The target was a DUF2188 domain-containing protein from Solirubrobacter, and the sequence used may represent a single domain. Its binding site consisted of strands and adjoining loops near the C-terminus.

Target sequence: MTSAAPLHVIPHRLGTWHVQREGEEEPLSEHGSETEAELAATRDAGGADVFVHDRYERVHIAGCADE

Starting antibody Fv: VH: QVQLVQSGAEVKKPGSSVKVSCKASGGSLRKYAVGWVRQAPGQGLEWVGSVDTMFDTTNYARKFQGRVTITADKSSNIAYMELTSLRFEDTAVYYCARGQIIIITSEGTPYTDGLDVWGQGTTVTVSS VL: QSALTQPPSASGSPGQSVTISCTGTYNDNEDRTFYSWYQQHAGKVPKLMIFENDERPSGVPDRFSGSKSGNTASLTVSGLQAEDEADYYCSSYDLSLDELVFGGGTKLTVL

A model of the two together, with the target as the first chain:
Amino acid sequence: MTSAAPLHVIPHRLGTWHVQREGEEEPLSEHGSETEAELAATRDAGGADVFVHDRYERVHIAGCADE
Amino acid sequence: QVQLVQSGAEVKKPGSSVKVSCKASGGSLRKYAVGWVRQAPGQGLEWVGSVDTMFDTTNYARKFQGRVTITADKSSNIAYMELTSLRFEDTAVYYCARGQIIIITSEGTPYTDGLDVWGQGTTVTVSS
Amino acid sequence: QSALTQPPSASGSPGQSVTISCTGTYNDNEDRTFYSWYQQHAGKVPKLMIFENDERPSGVPDRFSGSKSGNTASLTVSGLQAEDEADYYCSSYDLSLDELVFGGGTKLTVL
């Protein structure tokens, strides 16, 4: 088990949302809503933090299983 | 279930200090902020300040700036609020509550909102 | 400090809908101002009912809904029940003050 780099949930064109590993240029996945992307990122995080960006220049931290 | 348990009621004299603790059990505070909100008898809710251990950020309401210190200890899962130079109008129930950590990307300064788990409250009475 | 203005009271009969308003001051950050709503029964701790303008935490009935238009947030309680009788507070983080602000509260009475 390694400490994987954080995941980012990022708004993208045409109302889509990307899940992207920090430091990678290609998204891991694309989703139709922030909620769907956040769920996917939380599942794929492998213990890493998930940062959720919104369209209002804010970032929040997604919850994790140990909450 | 995460629960926040606060220290017991305090009776203090004007000019003294009080330190209230807030321990999380059943879960960790490490991805959350802890806010402190007070309620004077018969009055509404008033924000005092907040702290998080992820970014080590504190925010204080201007009304309390200079008299309040809010801290958190990651290892013990306890947050604290200390209020100094107590006045009669500081008589209130003091709540801790956890909320989201929100970052404004242009500033990088975290704040908290959406207080979803609340402690039971600590009554602080300031009397001579 | 900047105030969030709520009516001091509101009322309705069982089964009706009531809307409680929460009006902030005008500022350049209205599009980035997000509101939460808290319910507090007498002698109890506050409970988060709405966050991010219109999101409900798990366990909050869908008859509680939130919305925002400009600098005014609204909490609507539909299908009023006796247990909805409580004080309701709005809050938001005021970007100009760098403070979390609560409204003065609205006492909801179910007649």
């Amino acid at each position: 088990m390694t400490s994987a780099a954080p995941l980012h949930v990022i708004p993208h064109r045409l109302g889509t949302w990307h899940v992207q590993r920090e430091g990678e240029e290609e998204p891991l996945s694309e989703h139709g809503s922030e909620t769907e992307a956040e769920l996917a990122a939380t599942r794929d995080a492998g213990g890493a933090d998930v940062f959720v960006h919104d369209r209002y220049e804010r970032v929040h931290i997604a919850g994790c299983a140990d909450e | 279930q995460v629960q926040l348990v606060q220290s017991g009621a305090e009776v203090k004299k004007p000019g003294s200090s009080v330190k209230v603790s807030c321990k999380a059990s059943g879960g960790s505070l490490r991805k959350y902020a802890v806010g402190w909100v007070r309620q004077a008898p018969g009055q509404g809710l008033e924000w005092v300040g907040s702290v998080d251990t992820m970014f080590d950020t504190t925010n204080y309401a201007r009304k309390f700036q200079g008299r309040v210190t809010i801290t958190a200890d990651k290892s013990s899962n306890i947050a604290y609020m200390e209020l100094t130079s107590l006045r009669f109008e500081d008589t209130a129930v003091y709540y801790c509550a956890r909320g989201q950590i929100i970052i404004i990307t242009s500033e990088g300064t975290p704040y908290t909102d959406g207080l979803d788990v609340w402690g039971q409250g600590t009554t602080v009475t300031v009397s001579s | 400090q900047s105030a969030l203005t709520q009516p001091p009271s509101a009322s309705g009969s069982p089964g009706q809908s009531v809307t409680i308003s929460c009006t902030g001051t005008y500022n350049d950050n209205e599009d980035r101002t997000f509101y939460s709503w808290y319910q507090q029964h007498a002698g109890k701790v506050p409970k988060l009912m709405i966050f991010e303008n219109d999101e409900r935490p798990s366990g909050v009935p869908d008859r509680f809904s939130g919305s925002k238009s400009g600098n005014t947030a609204s909490l609507t309680v539909s299908g009023l029940q006796a247990e909805d009788e409580a004080d309701y507070y709005c809050s938001s983080y005021d970007l100009s003050l760098d403070e979390l602000v609560f409204g003065g509260g609205t006492k909801l009475t179910v007649l």

Antibody residues are marked HC (heavy chain) or LC (light chain) and numbered sequentially along each chain. All structures and binding outcomes were computed, not measured.

In the starting model, CDR-H3 lay along a target strand, with HC Ile103 and Thr105 making backbone hydrogen bonds to target Val59 and Glu57. HC Met54, Phe55 and Ile101 gathered around target Ile61, and LC Glu52 formed a salt bridge with target Arg58. Each mutant was compared with the reference, the best design up to that point.

## Mutant 1

HC tyrosine 32 to phenylalanine and HC threonine 105 to phenylalanine were evaluated together, and the mutant was predicted to bind more weakly than the reference. HC Tyr32, in CDR-H1, had only grazed target Gly63, whereas HC Thr105 had hydrogen-bonded to the backbone of target Glu57 and rested against Glu57 and Val59. A ring may have been too bulky at HC 105, but the mutant could not be placed reliably and neither edit was tested alone.

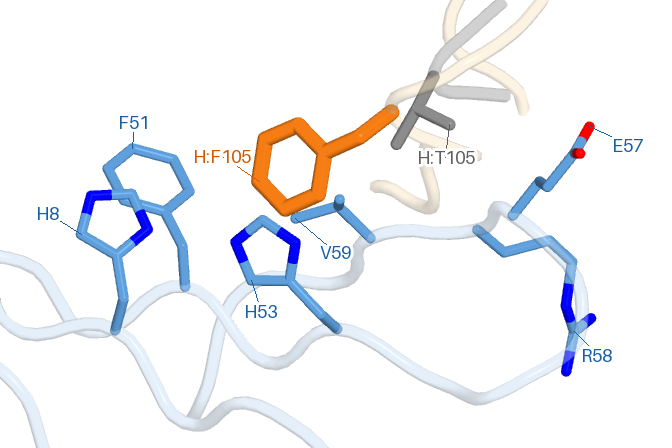
HC threonine 105 (gray) to phenylalanine (orange), overlaid on the reference pose near target Glu57, Arg58 and Val59 (blue). Throughout, dashed lines are the polar contacts of just the one model drawn; the text follows the consensus of the predictions, so the two can differ.

## Mutant 2

With HC arginine 30 to histidine, affinity was expected to stay about the same. This CDR-H1 residue exchanged marginal contacts with target Asp49 and Asp66 for packing against Cys64. The trade apparently mattered little, and the reference was kept.

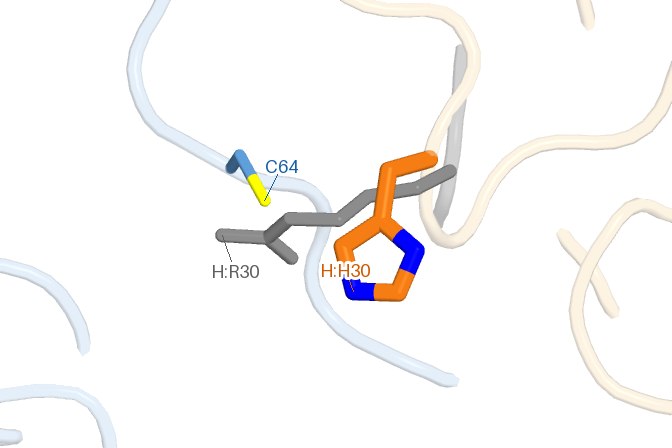
HC arginine 30 to histidine beside target Cys64, with the reference overlaid on the mutant pose.

## Mutant 3

In the model, LC phenylalanine 34 to tryptophan appeared to compromise binding. The original CDR-L1 ring had lain against target Tyr56 and Arg58. The larger indole perhaps fitted poorly, although no dependable pose emerged to confirm this. The edit was dropped.

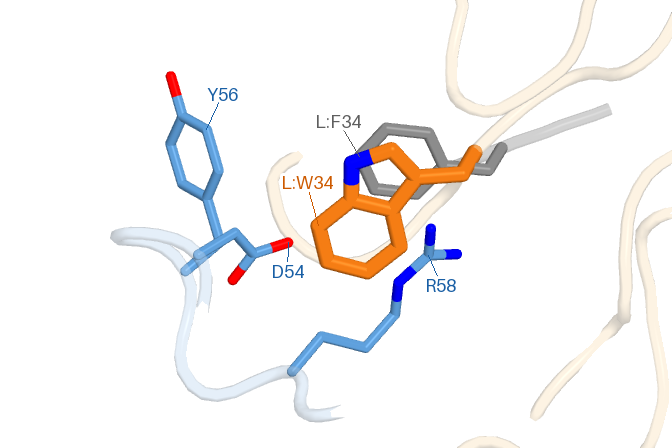
LC phenylalanine 34 to tryptophan, with target Asp54, Tyr56 and Arg58.

## Mutant 4

The edit was HC glutamine 100 to arginine: predicted binding improved over the reference. The CDR-H3 glutamine had packed against target His60, and arginine kept that contact while adding a hydrogen bond to it. Its longer reach and guanidinium donors probably explained the gain. This mutant became the reference.

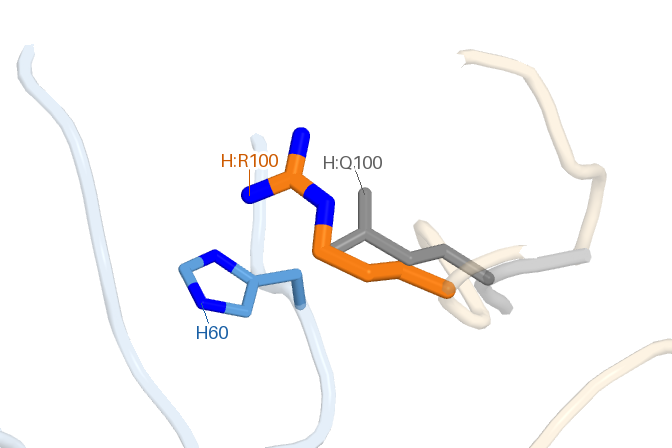
HC glutamine 100 to arginine, beside target His60.

## Mutant 5

HC serine 28 to threonine and HC isoleucine 103 to tyrosine gave a mutant computed to bind more strongly than the reference. HC Tyr103 preserved the backbone hydrogen bond to target Val59 and also packed against that residue, plausibly because a broad ring covers a nonpolar strand surface well. In CDR-H1, HC 28 moved its contact from target Glu67 to Cys64.

The gain came even though HC Thr105 lost its packing against target Glu57 and HC Arg100 approached the similarly charged target Arg58. Either edit could have contributed, and both were carried forward.

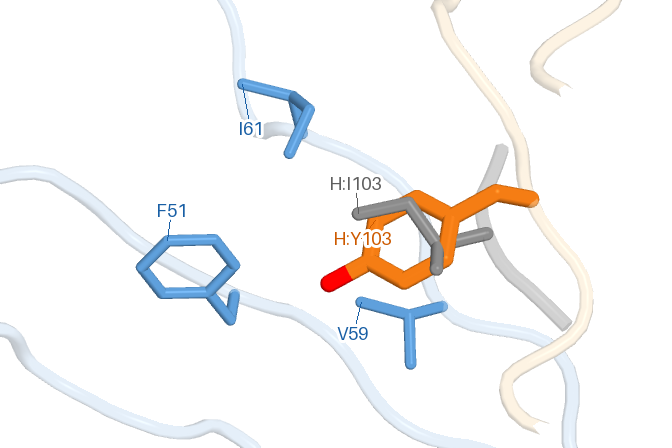
HC isoleucine 103 to tyrosine, with target Phe51, Val59 and Ile61.

## Mutant 6

With HC isoleucine 104 to tyrosine and HC serine 106 to tyrosine, affinity was expected to fall sharply. HC Ile104 had rested on target Glu57, which HC Ser106 only brushed. In a shifted pose, HC Tyr106 took over that packing, while HC Tyr104 bonded to the backbone of target Val59 and touched Ile61. HC Arg100 lost its hydrogen bond to target His60. The added bulk may have pushed CDR-H3 out of register, and neither edit was kept.

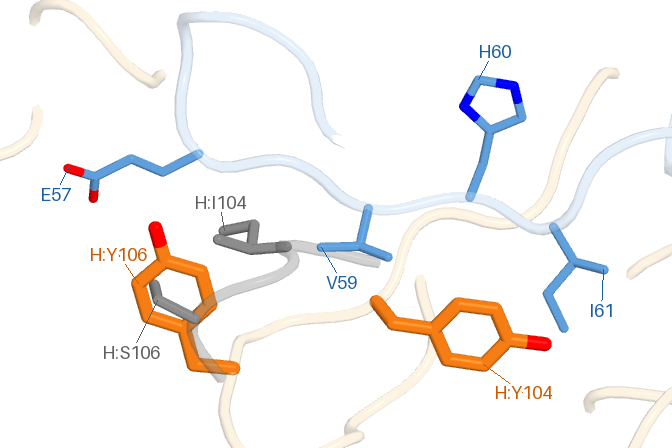
HC isoleucine 104 and serine 106 to tyrosine near target Glu57, Val59, His60 and Ile61, with the reference overlaid on the mutant pose.

## Mutant 7

By computation, HC tyrosine 103 to lysine with HC isoleucine 104 to aspartate appeared to compromise binding severely. Lysine retained the backbone bond to target Val59 but not the packing, and aspartate only skimmed target Glu57 and Arg58. A new salt bridge from HC Asp113 to target Arg58 apparently could not offset the lost side-chain packing. The reference stood.

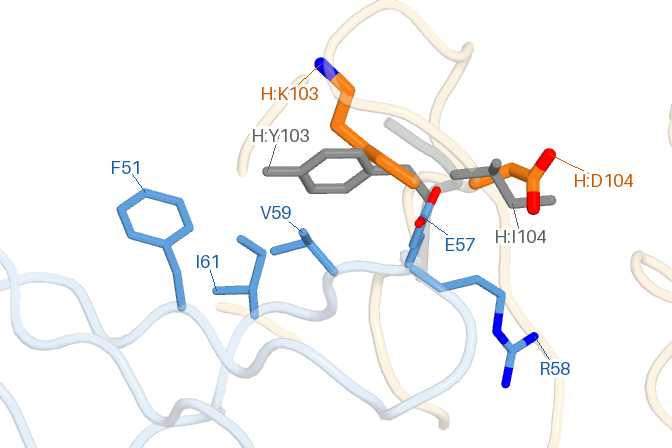
HC tyrosine 103 to lysine and isoleucine 104 to aspartate, with target Glu57, Arg58 and Val59.

## Mutant 8

The edits were HC arginine 30 to serine and HC tyrosine 103 to leucine: predicted binding deteriorated. HC 30 remained at the fringe of target Cys64. Leucine kept the backbone bond to target Val59 but lost the packing, and HC Phe55 left target Ile61. These losses probably outweighed a new hydrogen bond from HC Lys31 to the backbone of target Ala48. Both edits were dropped.

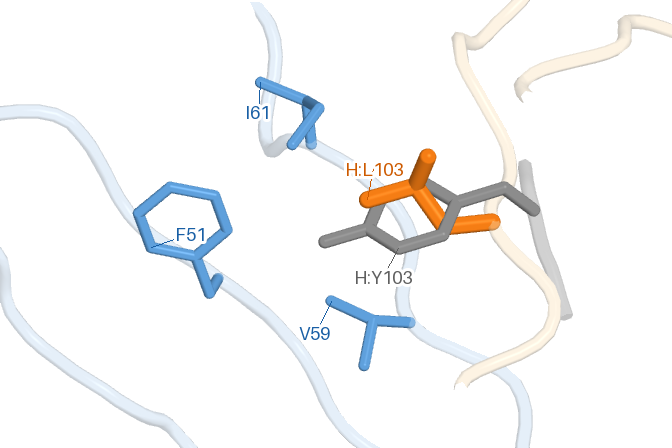
HC tyrosine 103 to leucine, with target Phe51, Val59 and Ile61.

## Mutant 9

HC isoleucine 104 to aspartate was evaluated alone, and the mutant was predicted to bind far more weakly than the reference. Packing at this position moved from target Glu57 to Arg58. HC Tyr111 gained a hydrogen bond to target Arg58, but HC Phe55 lost contact with target Ile61. This rejected edit thus sufficed for a large loss, perhaps because a branched, nonpolar side chain was needed to seat the loop.

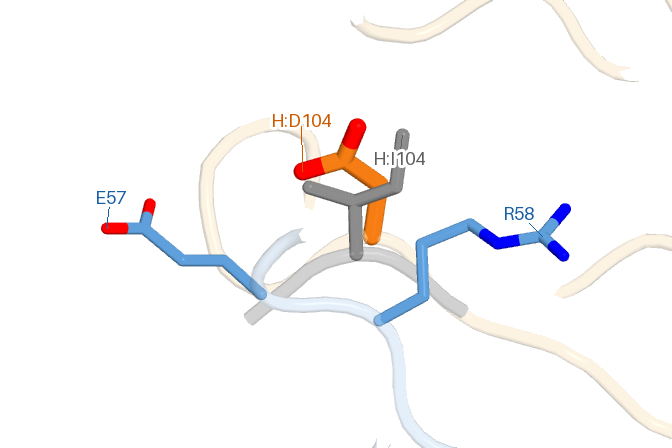
HC isoleucine 104 to aspartate, beside target Glu57 and Arg58.

## Mutant 10

With HC tyrosine 32 to phenylalanine and HC tyrosine 103 to leucine, affinity was expected to decrease. Either ring at HC 32 lay against target Gly63, and HC Thr105 regained packing with target Glu57. Leucine again held target Val59 only through the backbone, making it the likelier cause. The reference was unchanged.

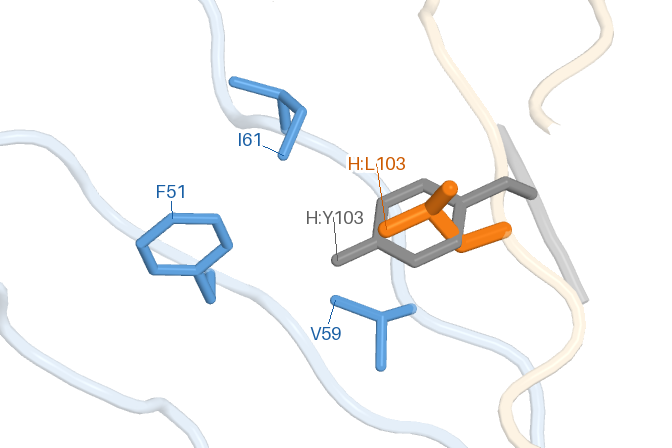
HC tyrosine 103 to leucine, near target Phe51, Val59 and Ile61.

## Mutant 11

In the model, HC serine 106 to glutamine with HC tyrosine 111 to histidine appeared neutral. These CDR-H3 positions lost their faint contacts with target Glu57 and Arg58, respectively, and HC Ile102 no longer packed against Arg58. Those contacts seemed dispensable here, and the edits were not retained.

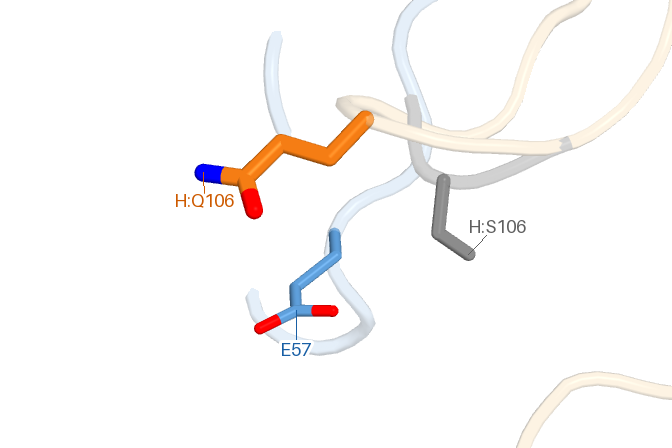
HC serine 106 to glutamine, with target Glu57.

## Mutant 12

The edits were HC threonine 105 to isoleucine and LC aspartate 31 to glutamate: modelled binding improved over the reference. Isoleucine gave up threonine's side-chain hydrogen bond to target Glu57, kept the backbone pairing, and added packing against Glu57 and Val59. Being beta-branched like threonine but more hydrophobic, it plausibly suited the strand. In CDR-L1, the contact of LC 31 with target Tyr56 became marginal. The effects were not separated, and both edits entered the reference.

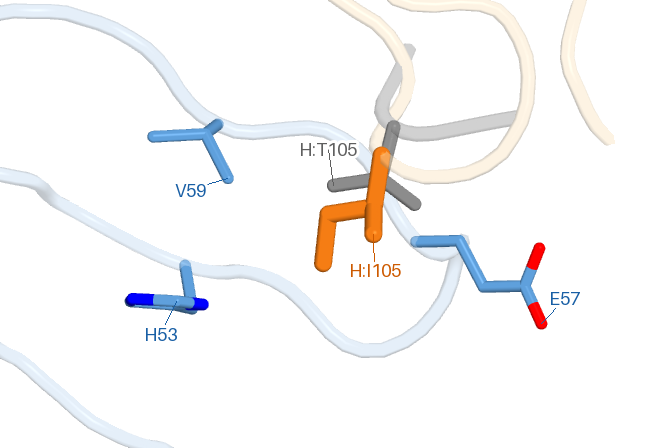
HC threonine 105 to isoleucine, with target His53, Glu57 and Val59.

## Mutant 13

HC serine 106 to arginine and LC aspartate 28 to lysine gave a mutant predicted to bind about as strongly as the reference. Arginine turned a slight contact with target Glu57 into a salt bridge, while LC 28, in CDR-L1, made no lasting contact in either form. Salt bridges often barely repay the cost of shedding water, which may have applied here. Neither edit was kept.

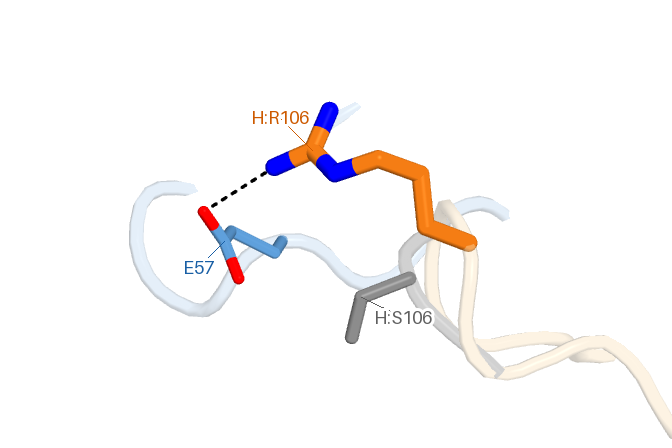
HC serine 106 to arginine, beside target Glu57.

## Mutant 14

When HC arginine 30 to serine and HC tyrosine 103 to leucine recurred on the newer reference, affinity was again expected to decrease. HC 30 still only grazed target Cys64, and leucine kept the backbone bond to target Val59 without the packing. The repetition supported a role for the tyrosine ring, and the reference stood.

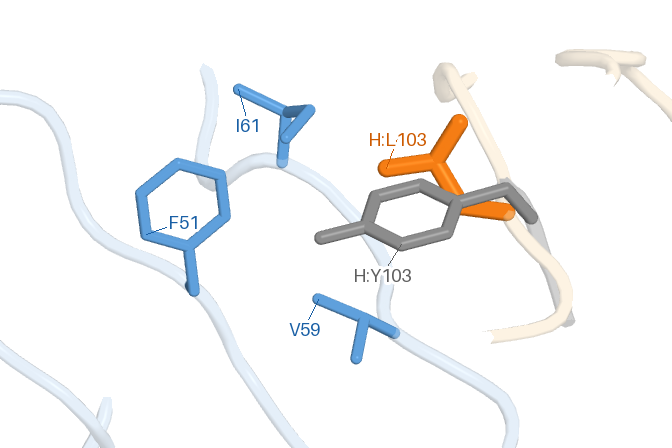
HC tyrosine 103 to leucine, alongside target Phe51, Val59 and Ile61.

## Mutant 15

By computation, HC isoleucine 101 to methionine with HC isoleucine 104 to threonine appeared to compromise binding greatly. HC Ile101 had held target Ile61 through packing and a backbone hydrogen bond, whereas methionine merely brushed Val59, His60 and Ile61. HC 104 touched target Glu57 and Arg58 lightly in both forms. HC Tyr103 gained contact with target Ile61, but LC Arg32 lost its salt bridge to target Glu57. Either edit may have loosened the strand pairing, and both were discarded.

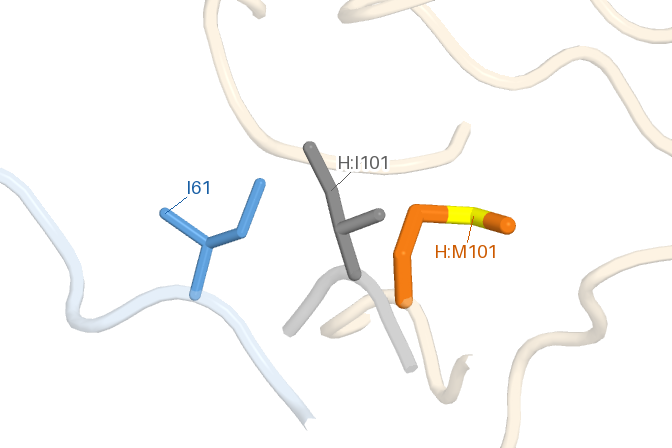
HC isoleucine 101 to methionine, beside target Ile61.

## What the predictions favored

Mutant 12 was the best design, predicted to bind far better than the start, with moderate confidence in its modelled interface. It carried HC Thr28, Arg100, Tyr103 and Ile105, together with LC Glu31.

Final sequence: VH: QVQLVQSGAEVKKPGSSVKVSCKASGGTLRKYAVGWVRQAPGQGLEWVGSVDTMFDTTNYARKFQGRVTITADKSSNIAYMELTSLRFEDTAVYYCARGRIIYIISEGTPYTDGLDVWGQGTTVTVSS VL: QSALTQPPSASGSPGQSVTISCTGTYNDNEERTFYSWYQQHAGKVPKLMIFENDERPSGVPDRFSGSKSGNTASLTVSGLQAEDEADYYCSSYDLSLDELVFGGGTKLTVL

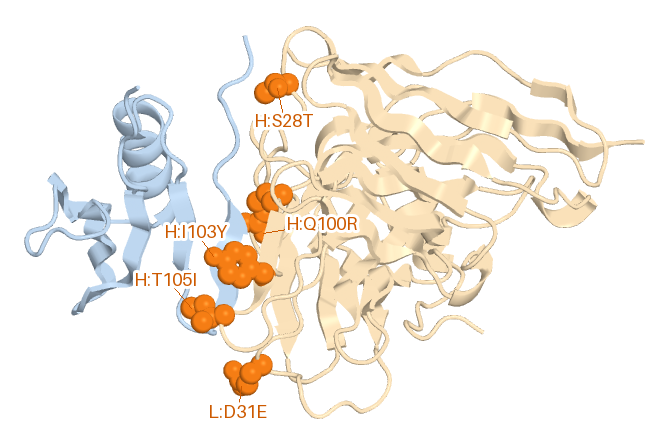
The final complex, with the target pale blue, the antibody pale orange and the changed side chains as orange spheres.

The predictions favored a CDR-H3 whose backbone paired with the target strand, HC 101, 103 and 105 meeting target Ile61, Val59 and Glu57. The preferred side chains were isoleucine at HC 101, 104 and 105, tyrosine at HC 103, and arginine at HC 100 to hydrogen-bond with target His60. Of these, only the preferences at HC 100 and 104 were shown by single edits. Around this core, nonpolar HC Met54 and Phe55 covered target Ile61, LC Phe34 met target Tyr56 and Arg58, and salt bridges reached target Asp49, Glu57, Arg58 and Asp66.

The predictions disfavored enlarging LC Phe34, as well as the combinations that removed HC Tyr103 or put phenylalanine at HC 105. Every mutant that replaced HC Ile104 fared far worse, although that residue's modest target contacts did not fully explain why. New contacts at HC 30 and 106 brought no evident benefit, so the models favored preserving the strand pairing and packing closely along it.